# Shaping a nanobody against the flagellar protein FliT

The target was the flagellar protein FliT from Jeotgalibaca, or possibly one domain of it, and the binder was a nanobody of 115 residues. Nothing was measured in a laboratory: structures and outcomes alike were computed.

Target sequence: MSNRLTVLEEMNHVLDSWDNQAESGADIIQQMKPLIEGLKGLPNDPYTVEEDQLLKDIYKKETRLVSVMEVAREEIAQELIGLNKNKTAAQHYVYSKQTPIFVNQEL

Starting nanobody: QVQLVESGGGLVQAGGSLRLSCAASGFPISVVIMYWYRQAPGKEREWVAAIDGDDGSTEYADSVKGRFTISRDNAKNTVYLQMNSLKPEDTAVYYCYVDFFGEYWGQGTQVTVSA

Backbone model:
Amino acid sequence: MSNRLTVLEEMNHVLDSWDNQAESGADIIQQMKPLIEGLKGLPNDPYTVEEDQLLKDIYKKETRLVSVMEVAREEIAQELIGLNKNKTAAQHYVYSKQTPIFVNQEL
Amino acid sequence: QVQLVESGGGLVQAGGSLRLSCAASGFPISVVIMYWYRQAPGKEREWVAAIDGDDGSTEYADSVKGRFTISRDNAKNTVYLQMNSLKPEDTAVYYCYVDFFGEYWGQGTQVTVSA
Repeated sequence: MSNRLTVLEEMNHVLDSWDNQAESGADIIQQMKPLIEGLKGLPNDPYTVEEDQLLKDIYKKETRLVSVMEVAREEIAQELIGLNKNKTAAQHYVYSKQTPIFVNQEL
Repeated sequence: QVQLVESGGGLVQAGGSLRLSCAASGFPISVVIMYWYRQAPGKEREWVAAIDGDDGSTEYADSVKGRFTISRDNAKNTVYLQMNSLKPEDTAVYYCYVDFFGEYWGQGTQVTVSA
């Protein structure tokens, strides 16, 4: 679909504008949100070869962005625990995402 | 609209086989990793198997390795779990799962393995 391809192209452009630094990652995530919602609202037509490839590239870039942000978030949580030595592991639990170990082996 | 629908569960005697299906819609499975999880009564949901829709590579939990096979048919946008040499310990609700800009779970399909 031309509308779906346009959304995918814009998602790719937003991710390509990221400077790979955690400090700017939140802005990129905010720009991605309406595009993601727009994508999910489009019809379920089969993806073309072009759309499949573009989505694959977007997925790689998004995964990397999320990874950088998770590392930075964990570093901030460690600093807060150091400033308040009575804080519990509950804040670390909030930052943890449960994924199978095999994801780290293959992705 | 992202949706996952599992089917193929049932009652089977130990040593038997079942094949589960997960029909996906709203995204192409060819660009994501598709997962099977299971949940036995009173237990937490546990990972079973995964398949990369792009290159077809697979991974399995140790408890099912050699007995279960995950596969896909990208043309049907469907993932399968072939379960052989079933044991009572495999009794669980089996769920299909994907992360496609958010987590999606199917409704689950019951597998019951009697002694």

Residues are numbered sequentially along each chain, not by an antibody scheme.

The site was largely helical. It combined a hydrophobic patch, formed by target M11, I36, L55, I58 and Y59, with the charged K40, D52, K56 and E62 and the loop residues N44 and Y47.

In the starting binder, CDR3 laid F101 across that patch and F100 against target L55, while Y104 hydrogen-bonded to target K40. CDR1 contributed nonpolar contacts through P28, V31 and V32, and D54 in CDR2 formed a salt bridge with target K56. Each design was made from, and compared with, the best one so far, called the incumbent. All substitutions were in the binder.

## 1. V32->D

Swapping in V32->D gave a stronger predicted binder of FliT. The CDR1 valine had only rested against target Y59, whereas aspartate kept that contact and added a hydrogen bond, probably a better match for a ring bearing a hydroxyl. The pose also shifted: binder S30 gained a hydrogen bond to target D52 and binder I33 met target P100, while binder D99 lost its backbone hydrogen bond to target Y59. This design became the incumbent.

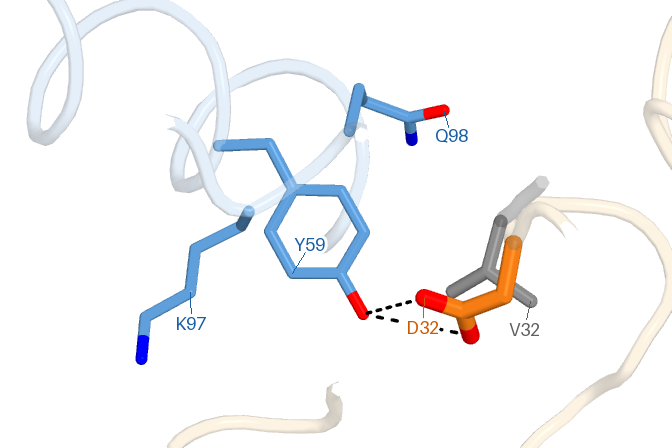
V32->D with target Y59, K97 and Q98, showing the old side chain in gray, the new one in orange and target residues in blue. These views use one predicted model apiece and draw its polar contacts as dashes; the discussion ignores those that don't recur across predictions.

## 2. F27->R, I33->V and S57->R

In the variant with F27->R, I33->V and S57->R, predicted recognition was far poorer than in the incumbent. In CDR1, F27 had grazed target Y47 and I33 had leaned on target P100, while S57 in CDR2 had no steady partner. The variant could not be placed reliably, so the effects of two added positive charges and a shortened hydrophobic side chain could not be separated.

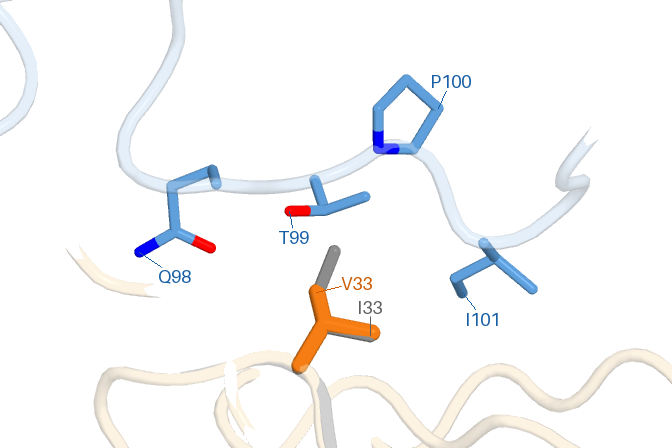
I33->V laid onto the earlier pose, with target Q98, T99, P100 and I101.

## 3. D52->E

Grafting D52->E onto the incumbent greatly loosened its predicted grip. This binder position, in CDR2, made no lasting target contact with either side chain. Yet the pose moved, and two recent gains disappeared: the hydrogen bond from binder S30 to the target's own D52, and the contact of binder I33 with target P100. Since the charge was conserved, the extra methylene may have acted indirectly by disturbing the neighboring loops.

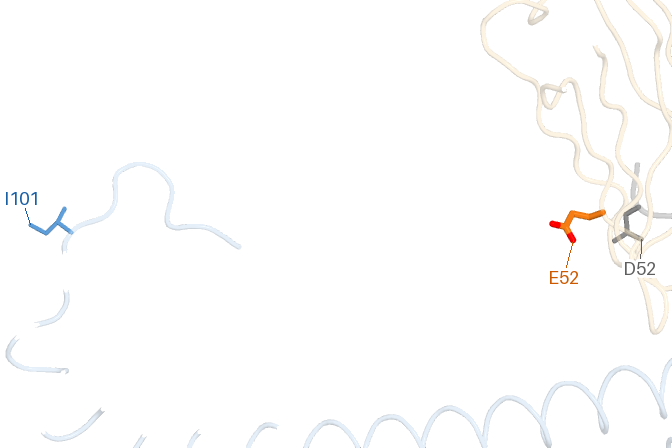
Binder D52->E with target I101.

## 4. S57->V, E59->Q and D99->L

Introducing S57->V, E59->Q and D99->L left a much weaker predicted binder. In CDR2, S57 had lacked a stable contact and E59 had brushed target F102; in CDR3, D99 had only skimmed target S96 and K97. No dependable pose emerged. Removing two negative charges or altering loop shape may have mattered, but such faint contacts did not explain the loss.

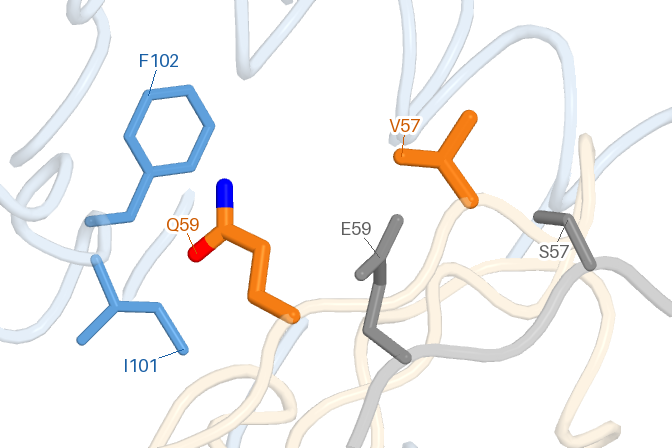
E59->Q and S57->V with target I101 and F102.

## 5. V31->R

With V31->R, modelled recognition fell far below that of the incumbent. This CDR1 valine had nestled among target D52, L55, K56 and Y59. Arginine might in principle pair with the target aspartate, but no convincing complex was found. Its long, charged side chain probably fitted poorly in a snug space beside a lysine.

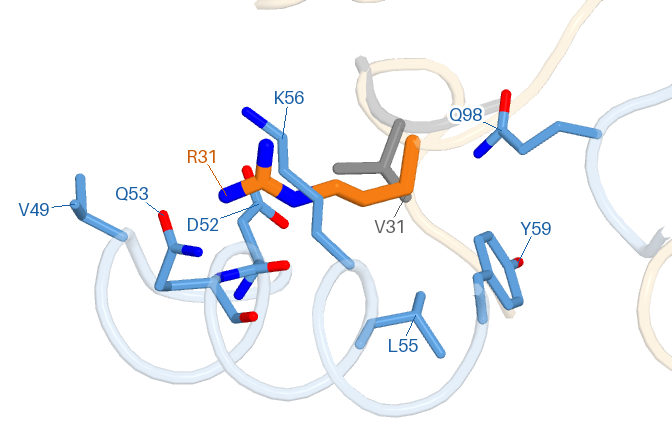
V31->R laid onto the earlier pose, with target residues including D52, L55, K56 and Y59.

## 6. G26->D, T58->N and F101->Y

Adding G26->D, T58->N and F101->Y to the incumbent sharply weakened its computed hold. G26 in CDR1 had lightly touched target N44 and Y47, and T58 in CDR2 had no regular partner. Binder F101 had covered the hydrophobic patch and made a backbone hydrogen bond to target K40. The new pose was uncertain. Burying a tyrosine hydroxyl could have been costly, but so could losing a flexible glycine.

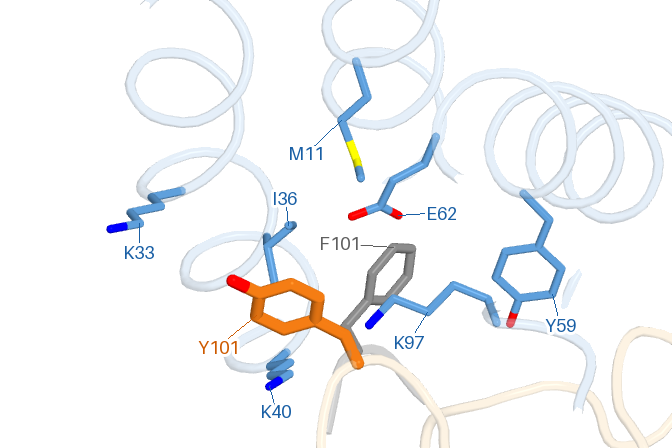
F101->Y laid onto the earlier pose, with target residues including M11, I36, K40, Y59 and E62.

## 7. Y104->I

The substitution Y104->I made the nanobody a far weaker binder in the prediction. The CDR3 tyrosine had hydrogen-bonded to target K40, which isoleucine, shorter and without a hydroxyl, scarcely reached. In the shifted pose binder V2 met that lysine, but binder V31 lost target D52 and binder F101 lost target Y59. The tyrosine's bond therefore seemed to help seat the wider interface.

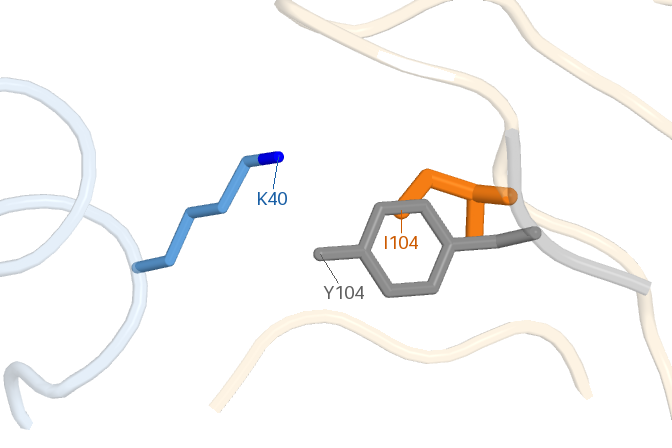
Y104->I with target K40.

## 8. Y35->F, D52->F and F100->W

In the variant combining Y35->F, D52->F and F100->W, recognition was predicted to be much poorer. Y35 in CDR1 had just reached target I101, binder D52 had no steady contact, and F100 in CDR3 had lain against target L55 and Y59. No trustworthy pose was obtained. Tryptophan may have crowded the helix, although binder position 52 had already proved sensitive on its own.

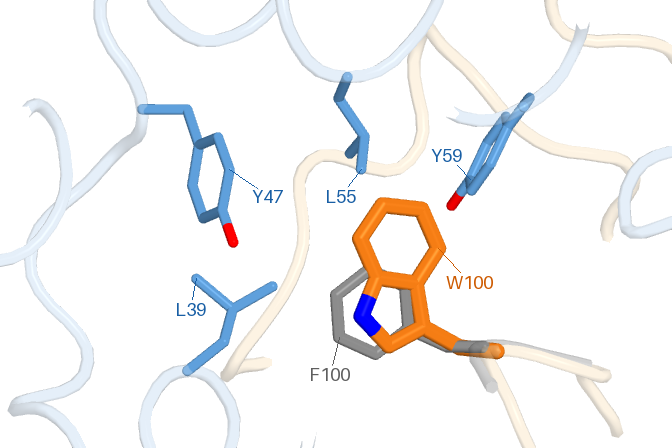
F100->W laid onto the earlier pose, with target L39, Y47, L55 and Y59.

## 9. V31->Y

Placing V31->Y on the incumbent severely loosened its modelled grip. Valine's contacts with target D52, L55, K56 and Y59 gave way to no well-defined arrangement. A neutral aromatic residue had now fared like arginine, suggesting that bulk, more than charge, was the difficulty.

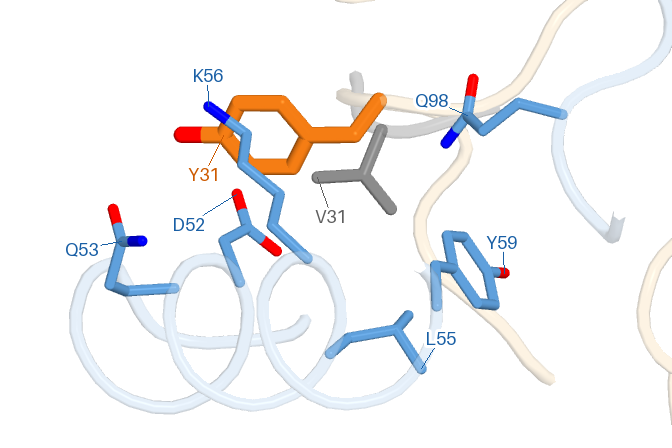
V31->Y laid onto the earlier pose, with target residues including D52, L55, K56 and Y59.

## 10. F100->E

Swapping in F100->E was predicted to leave a much weaker binder. The phenylalanine ring had covered target L55 and Y59, and with glutamate the nanobody found no reliable placement. A carboxylate is costly to strip of water and offers little to a leucine, so this position appeared to need a nonpolar surface.

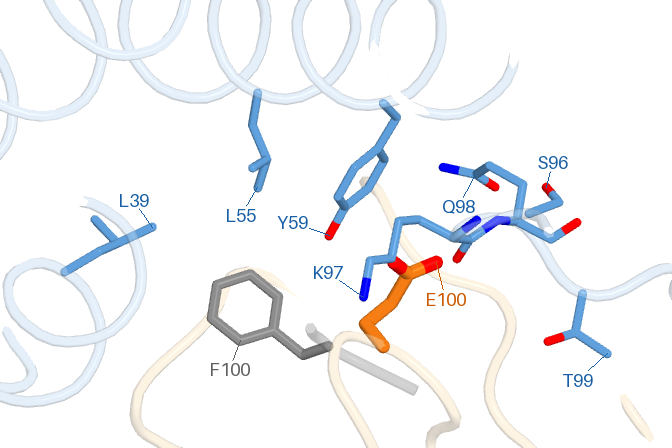
F100->E laid onto the earlier pose, with target residues including L39, L55 and Y59.

## 11. D32->G

In the D32->G variant, computed recognition was far poorer than in the incumbent. Glycine lost the hydrogen bond to target Y59 and hardly touched that residue. As the pose shifted, binder V31, I33 and F101 lost their contacts with target D52, P100 and Y59, respectively. The aspartate had apparently supported its neighbors, and glycine may also have made CDR1 too flexible.

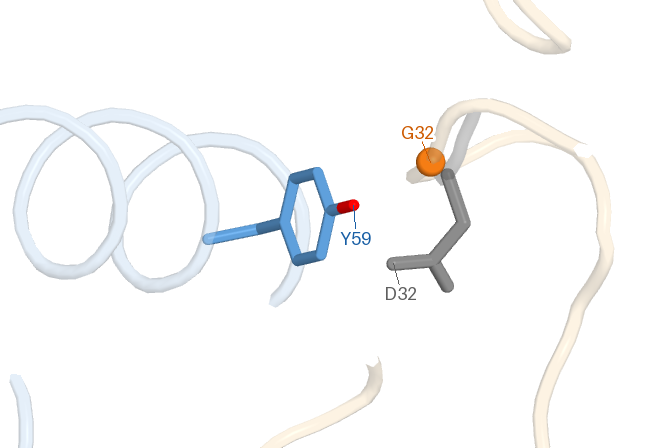
D32->G with target Y59, the old binder laid onto the new pose.

## 12. F101->K

Grafting F101->K onto the incumbent greatly reduced its expected grip. Phenylalanine had contacted target M11, I36, L55, I58, Y59 and E62, whereas the lysine variant could not be positioned with confidence. A slender chain ending in a charge was presumably a poor replacement for a broad ring in these mostly hydrophobic surroundings.

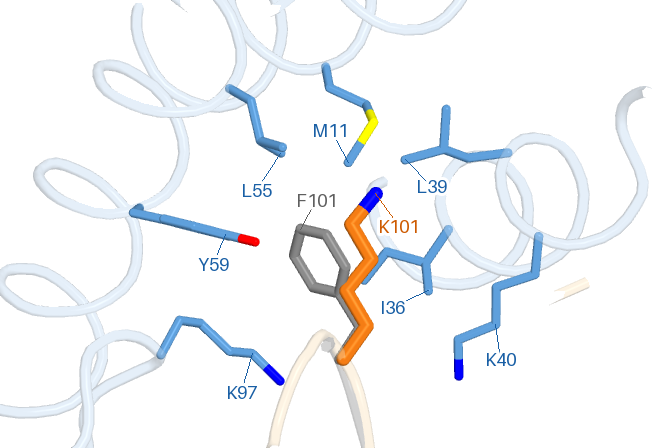
F101->K laid onto the earlier pose, with target residues including M11, I36, K40, L55 and Y59.

## 13. Y35->Q

Introducing Y35->Q gave a stronger predicted binder. This CDR1 position traded a glancing contact with target I101 for an equally light one with target Q98, and the pose shifted. A smaller, flexible side chain may have let the binder settle better, but the contacts offered no clear explanation. The design, carrying D32 and Q35, became the incumbent.

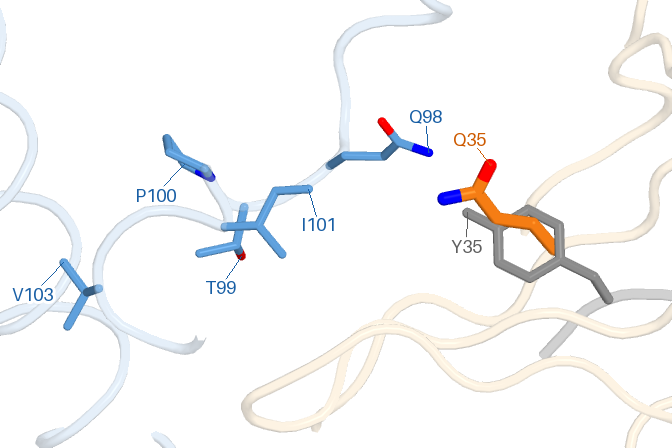
Y35->Q with target Q98, T99, P100, I101 and V103.

## 14. D32->N

With D32->N, predicted recognition was about equal to that of the incumbent. Asparagine, like aspartate, lay against target Y59 and hydrogen-bonded to it. Together with the valine and glycine results, this suggested that a short hydrogen-bonding side chain mattered and that its charge was dispensable. The incumbent kept D32.

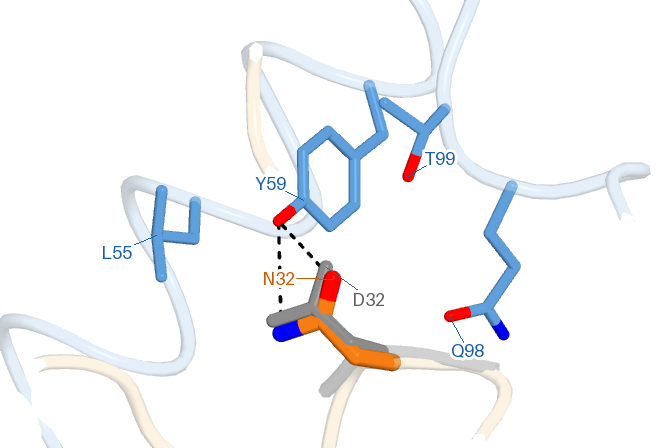
D32->N with target L55, Y59, Q98 and T99.

## 15. V31->F

Building V31->F into the incumbent left its modelled hold far looser. Valine had fitted against target D52, L55 and K56, but phenylalanine yielded no credible pose. Even a wholly nonpolar replacement had now fared badly, strengthening the inference that the space was too small for a large side chain.

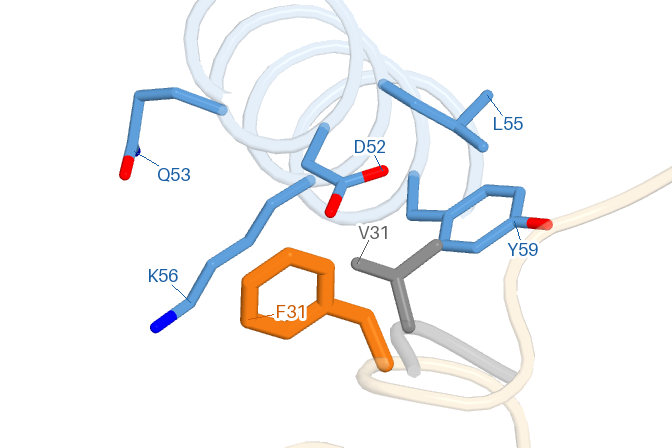
V31->F with target D52, Q53, L55, K56 and Y59.

## 16. P28->V

Swapping in P28->V produced a far weaker predicted binder. The CDR1 proline had sat against target Y47 and L55, and the variant's placement was unresolved. Valine is also small and nonpolar, so the loss probably reflected the shape of proline's ring or its restraint of the backbone.

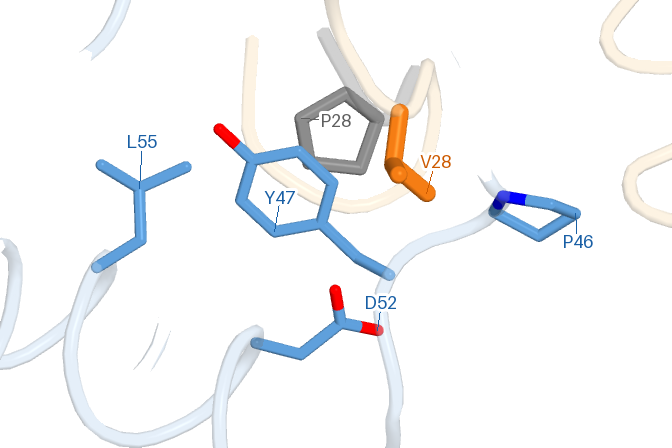
P28->V laid onto the earlier pose, with target P46, Y47, D52 and L55.

## 17. I29->V, D32->N and F101->W

In the variant with I29->V, D32->N and F101->W, predicted recognition improved over the incumbent. In CDR1, position 29 had no steady target contact before or after, and N32 preserved the hydrogen bond to target Y59. In a shifted pose, binder W101 retained most of phenylalanine's contacts, including the backbone bond to target K40. It gave up target L39, which the incumbent had touched, but reached target F102 and hydrogen-bonded to target E62.

Tryptophan's broad ring and NH donor plausibly suited a hydrophobic patch with an acidic edge. However, although D32->N alone had been neutral, F101->W was never separated from I29->V, so neither could take sole credit. All three substitutions were carried forward.

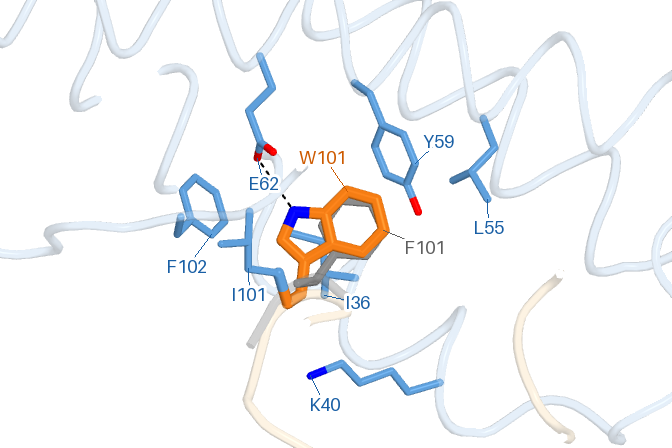
F101->W with target residues including I36, K40, L55, Y59, E62 and F102.

## The resulting nanobody

Design 17 was the best overall. It differed from the start by I29->V, V32->N, Y35->Q and F101->W, was predicted to be a far better binder, and had a confidently modelled interface.

Final sequence: QVQLVESGGGLVQAGGSLRLSCAASGFPVSVNIMQWYRQAPGKEREWVAAIDGDDGSTEYADSVKGRFTISRDNAKNTVYLQMNSLKPEDTAVYYCYVDFWGEYWGQGTQVTVSA

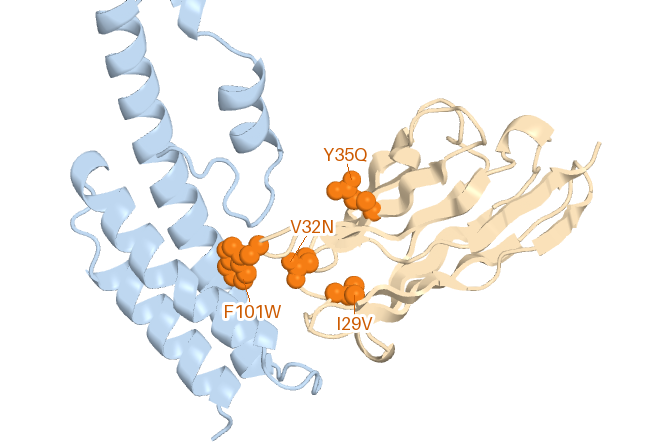
The whole final complex, with the target in pale blue, the binder in pale orange and side chains that differ from the start as orange spheres.

## What this target wants from a binder

The predictions favored a large aromatic residue at binder position 101, covering target M11, I36, L55, I58 and Y59; in the best design it was a tryptophan that also bonded to target E62. Around target L55, they favored keeping the binder's rigid P28, compact V31 and nonpolar F100.

Among polar contacts, they favored aspartate or asparagine at binder position 32 for target Y59, and tyrosine at 104 for target K40. Glutamine was preferred to tyrosine at binder position 35, for unclear reasons. The final model also joined binder Q1 to target K40 and N44, and binder S25, S30 and D54 to target N44, D52 and K56, respectively, though these positions were never varied.

On the binder, the predictions disfavored bulk at 31, glycine at 32, valine at 28, isoleucine at 104, and the charged replacements tried at 100 and 101. They also disfavored lengthening binder D52, a reminder that a residue without a steady target contact is not necessarily free to change.